The target was the molybdopterin synthase sulfur carrier subunit from Verrucomicrobiae.

Target sequence: MTVRVLFFSVLRDITGCDQTDLSCAPDATLGTLLQQLQDRWPALRDWDPSLLLAIDCDYAQRDAPLHPGCEVAIMPPVQGG

Starting antibody Fv, with VH and VL each numbered sequentially: VH: QVQLQESGPGLVKPSETLSLTCTVSGFSIFDHWHHWVRQAPGKGLEWLGVITAGIDPSYNTPFTSRLTISVDTSKNQFSLKLSSVTAADTAVYYCARTGNSVMKHWGQGTLVTVSS VL: EIVLTQSPDFQSVTPKEKVTITCRASQSVYTKLHWYQQKPDQSPKLLIKHATTLQSGIPSRFSGSGSGTDFTLTINSLEAEDAATYYCQQVQMESATFGQGTKLEIK

Every structure and binding effect described here was predicted by computation, and none was measured.

The first trial was VL Met93→Ile, and the prediction was improved binding over the starting design. In CDR-L3, methionine had lain against target residues Ala54 through Cys57, plus Glu71 and Ala73. Isoleucine gave up Ala54, Ile55 and Cys57, reached the target's Leu6, and kept a backbone hydrogen bond to Glu71. Its compact, branched shape may have suited these strands, although CDR-H3 also changed, losing backbone hydrogen bonds while VH Thr98 met target Cys57. This variant became the working design.

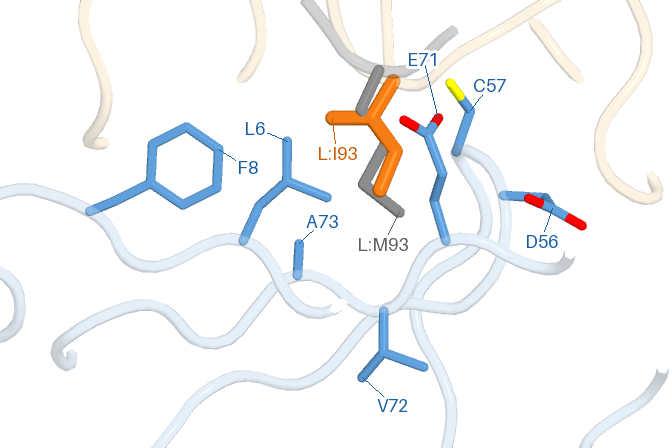
VL Met93→Ile, with the old side chain gray, the new one orange, and target residues including Leu6, Glu71 and Ala73 blue. Here and below, any dashes link polar atoms that lie close in one sampled model; the discussion ignores those that don't recur across predictions.

Next, VH Thr52→Tyr was predicted to make a far worse binder than the working design. The CDR-H2 threonine had hydrogen-bonded to target Tyr59, whereas tyrosine leaned on target Phe8 and Met75. The large ring probably fitted poorly where a small polar group had sat.

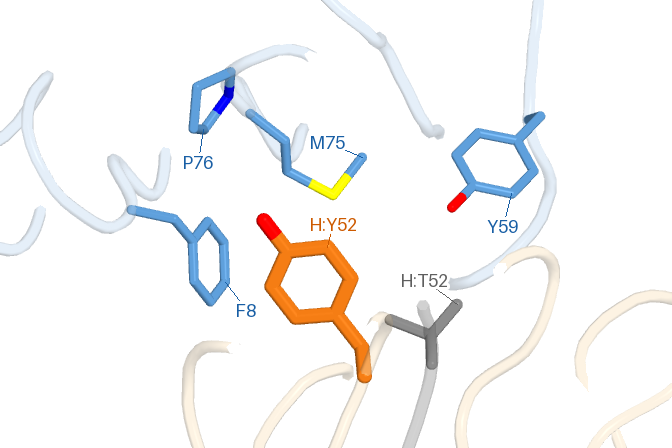
VH Thr52→Tyr beside target Phe8, Tyr59 and Met75.

With VH Asn100→Glu, the computed strength of binding grew. Both residues at this CDR-H3 position only grazed target Asp58, and an acid near another acid is no obvious advantage, so the contacts left the gain unexplained. The substitution joined the working design.

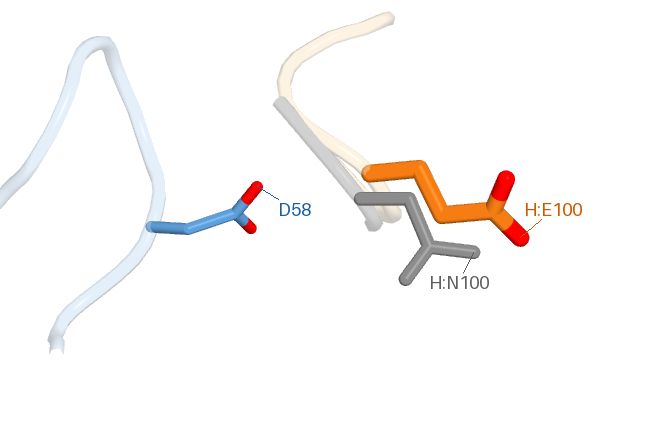
VH Asn100→Glu beside target Asp58.

What VL Glu94→Tyr did to predicted binding was reduce it. Glutamate in CDR-L3 had rested against target Phe8. Tyrosine touched target Leu6 instead, leaving Phe8 to VL Ile93. That rearrangement may have been a poorer fit, and the glutamate stayed.

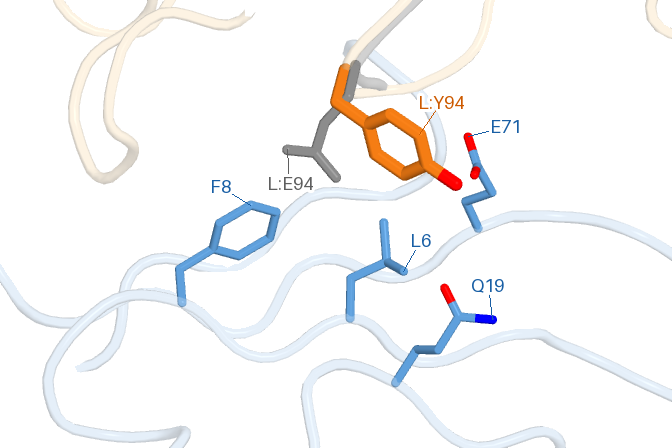
VL Glu94→Tyr near target Leu6 and Phe8.

For VH Asp31→Glu, the computed outlook was neutral. The longer CDR-H1 side chain settled against target Tyr59, which aspartate had only brushed. The closer contact brought no evident benefit, so the working design kept aspartate.

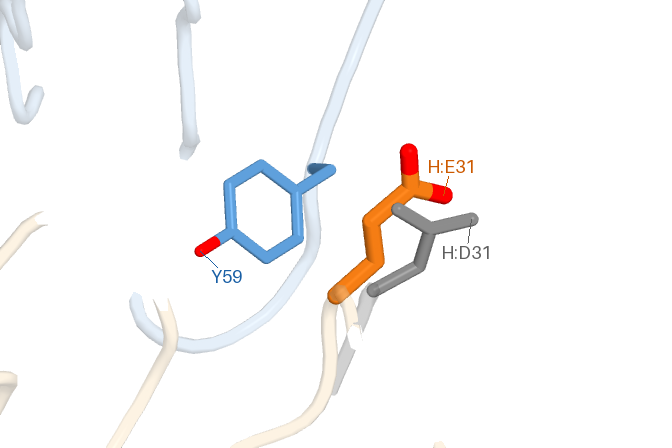
VH Asp31→Glu beside target Tyr59.

When VH Ile55→Ser was introduced, modelled binding weakened. Isoleucine in CDR-H2 had covered target Phe8 and Met75, while serine reached only Phe8. VH Ala53 also lost its backbone hydrogen bond to target Tyr59, though VH Asp31 gained contact with that residue. A small polar side chain was probably too little cover for this hydrophobic patch.

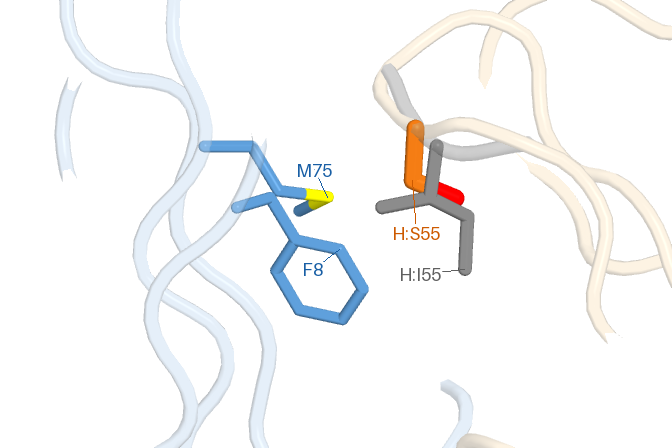
VH Ile55→Ser with target Phe8 and Met75.

The prediction for VL Ile93→Tyr was much weaker binding than the working design. Tyrosine retained isoleucine's packing partners, added target Phe8, Ala54 and Cys57, and hydrogen-bonded to the target backbone. Even a salt bridge appeared, between VL Glu94 and target Arg12. However, VL Tyr30 lost target Pro68, and VL Gln92 lost target Glu71. The bulky ring may have won its contacts by displacing its neighbours.

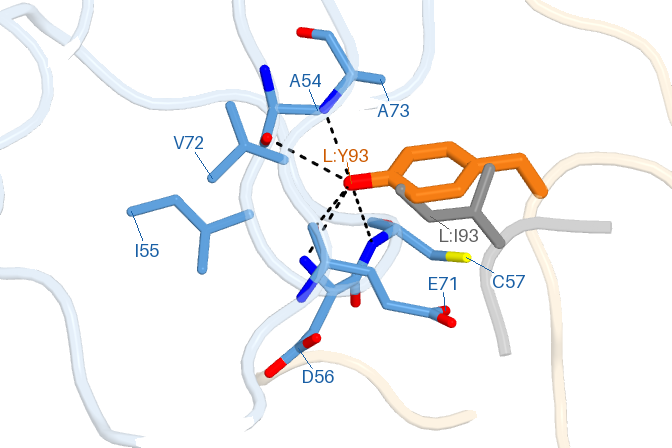
VL Ile93→Tyr among target Ala54, Asp56, Cys57, Glu71 and Ala73.

The VL Ile93→Leu variant was modelled as a worse binder than the working design. Leucine kept target Leu6, Glu71 and Ala73 but exchanged Asp56 for Cys57. Because the two side chains are isomers, shape was the likely cause. Isoleucine branches next to the backbone, unlike methionine, tyrosine or leucine, and it remained in place.

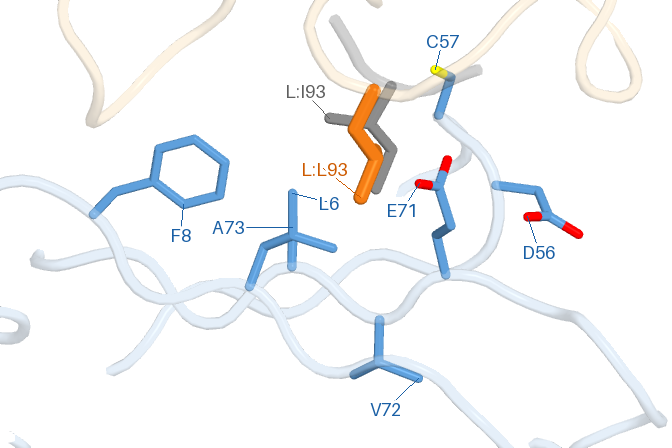
VL Ile93→Leu among target Leu6, Asp56, Cys57, Glu71 and Ala73.

With VH Trp33→Val, predicted binding strength shrank sharply. The CDR-H1 tryptophan had pressed against target Cys57 and Tyr59, which valine scarcely reached. VL Ile93 also shifted its packing from target Asp56 and Glu71 to Phe8. Removing the broad ring apparently disturbed how both chains sat.

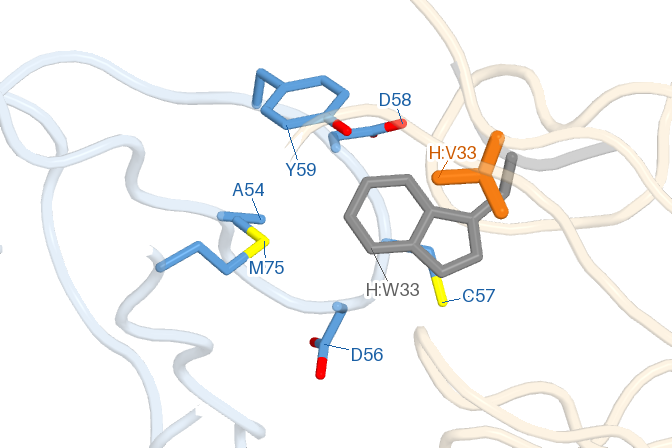
VH Trp33→Val facing target Cys57, Tyr59 and their neighbours.

The effect of VH Glu100→Tyr was to lower computed binding. Tyrosine, like glutamate, made only glancing contact with target Asp58. The working design kept glutamate in CDR-H3, for a preference that the contacts again did not explain.

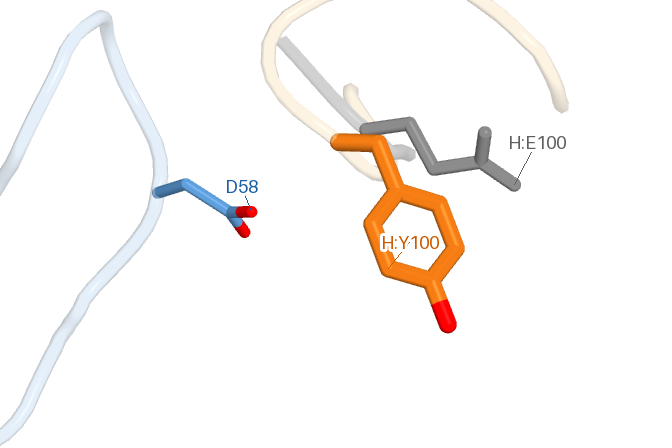
VH Glu100→Tyr beside target Asp58.

The predicted outlook for VH Gly54→Asp was essentially no change. Glycine in CDR-H2 had skimmed target Phe8, Met75, Pro76 and Val78. Aspartate lay against target Leu52, Tyr59 and Val78 and hydrogen-bonded to Tyr59, while VH Thr52 and VH Ala53 lost their bonds to it. Those losses, or the cost of placing a charge among hydrophobic groups, may have cancelled the gain. Aspartate was not carried forward.

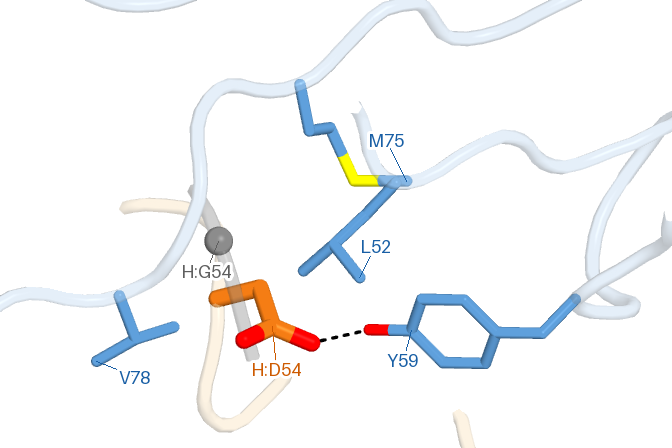
VH Gly54→Asp among target Leu52, Tyr59, Met75 and Val78.

When VH Trp33→Met went in, modelled binding fell steeply. Methionine held on to target Cys57 but lost Tyr59, and a new backbone hydrogen bond from VH Glu100 to target Asp58 did not compensate. Together with valine, this suggested that hydrophobicity alone was insufficient here without tryptophan's wide, flat surface.

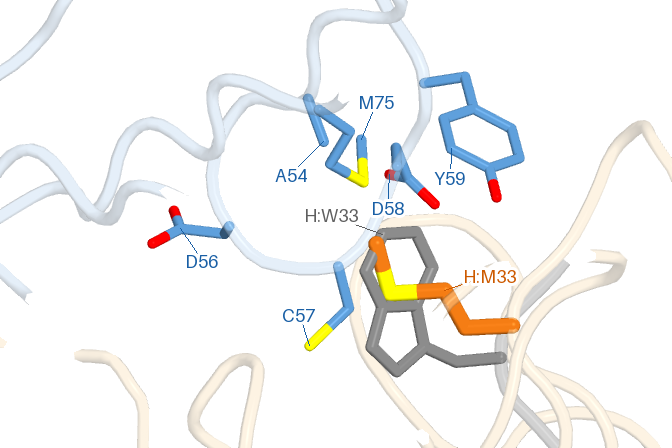
VH Trp33→Met facing target Cys57, Tyr59 and their neighbours.

For VL Tyr30→Pro, the computed verdict was greatly weakened binding. The CDR-L1 tyrosine had rested on the target loop at Pro68 and Gly69, whereas proline made no lasting contact. Gains elsewhere, including a salt bridge from VL Lys32 to target Glu71, did not offset this. Losing the ring probably mattered, and proline may also have constrained the binder's loop.

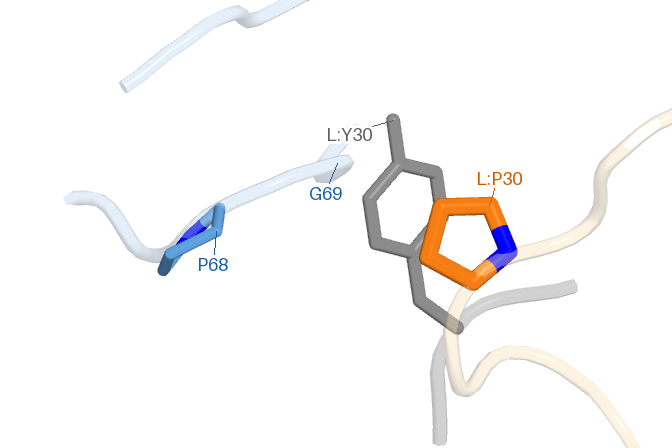
VL Tyr30→Pro beside target Pro68 and Gly69.

The VH Ser101→Tyr variant was predicted to be a much poorer binder than the working design. Serine in CDR-H3 had hydrogen-bonded to target Asp58 and the backbone of Cys57. Tyrosine instead lay against target Asp56 and Cys57 and bonded to Glu71. Although some contacts formed elsewhere, VL Tyr30 left its target loop, VL Lys32 lost its salt bridge to target Asp56, and VH Glu100 approached the like charge of target Asp58. Making room for the ring seemed to shift the whole pose.

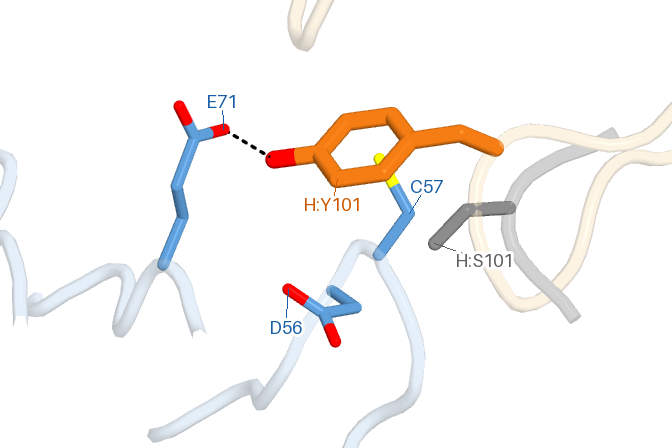
VH Ser101→Tyr near target Asp56, Cys57 and Glu71, with the old binder overlaid on the new pose.

With VH Gly54→Val, the predicted strength of binding rose. Valine nestled against target Leu52, Met75 and Val78, where glycine had offered almost nothing, and VH Glu100 gained a backbone hydrogen bond to target Asp58. As with aspartate, VH Thr52 and VH Ala53 lost their bonds to target Tyr59, but a nonpolar side chain probably suited this patch better. Valine entered the working design.

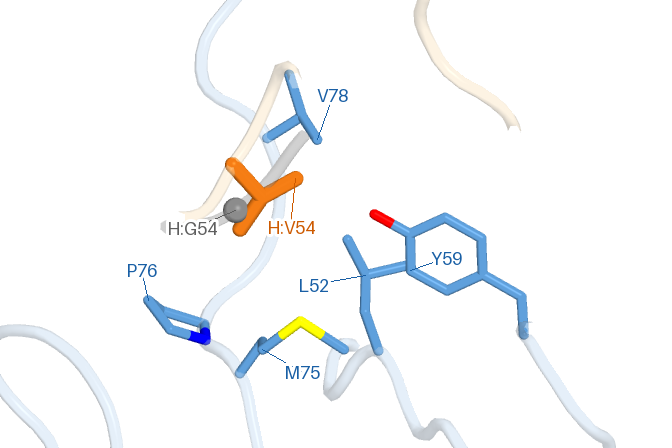
VH Gly54→Val among target Leu52, Tyr59, Met75 and Val78.

What VL Glu94→Leu did to modelled binding was essentially nothing. Leucine kept the contact with target Phe8 and added Leu6. Since tyrosine had lost Phe8 and fared worse, that contact may have mattered more than charge. Glutamate was retained.

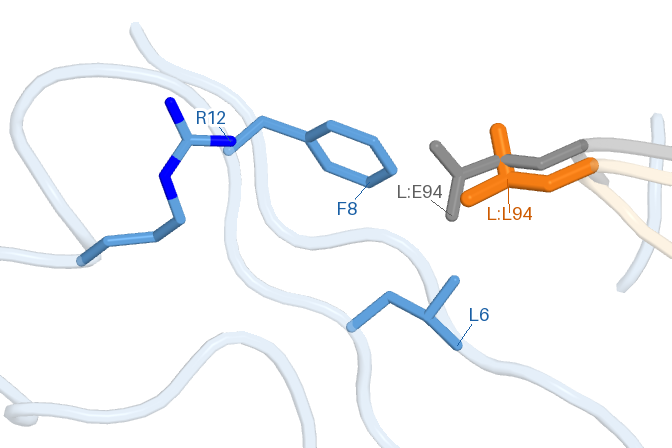
VL Glu94→Leu near target Leu6, Phe8 and Arg12.

The best design in the series carried VL Met93→Ile + VH Asn100→Glu + VH Gly54→Val. It was predicted to bind far better than the start, with a confidently modelled interface.

Final sequence: VH: QVQLQESGPGLVKPSETLSLTCTVSGFSIFDHWHHWVRQAPGKGLEWLGVITAVIDPSYNTPFTSRLTISVDTSKNQFSLKLSSVTAADTAVYYCARTGESVMKHWGQGTLVTVSS VL: EIVLTQSPDFQSVTPKEKVTITCRASQSVYTKLHWYQQKPDQSPKLLIKHATTLQSGIPSRFSGSGSGTDFTLTINSLEAEDAATYYCQQVQIESATFGQGTKLEIK

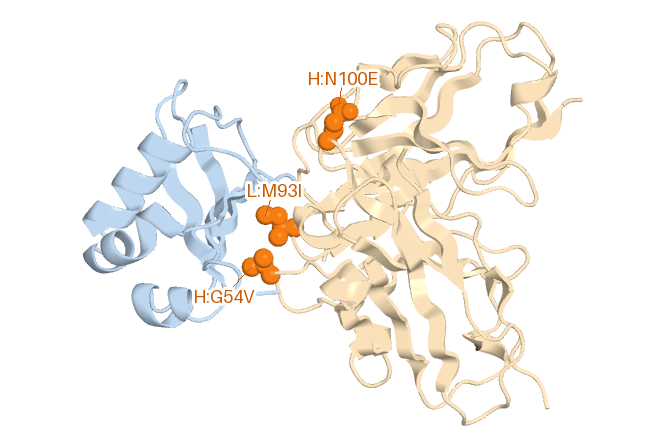
The whole final complex, with the target pale blue, the binder pale orange, and side chains that differ from the start as orange spheres.

Against this target, the predictions favored branched hydrophobic side chains at three places: VL Ile93 on target Leu6 and Ala73, VH Val54 on target Leu52, Met75 and Val78, and VH Ile55 on target Phe8 and Met75. They favored aromatic rings at VH Trp33, against target Cys57 and Tyr59, and at VL Tyr30, against target Pro68 and Gly69. Along the target's acidic loop, the preferred design had small, polar VH Ser101 bonding to Asp58 and positive VL Lys32 paired with Asp56, plus glutamate at VH position 100 for unclear reasons.

The substitutions to avoid, by these predictions, were those that removed either ring, put serine at VH position 55, or replaced the isoleucine at VL position 93 with even a close relative. Tyrosine was disfavored wherever it was introduced, most strongly at VH positions 52 and 101 and VL position 93, even when it touched more of the target.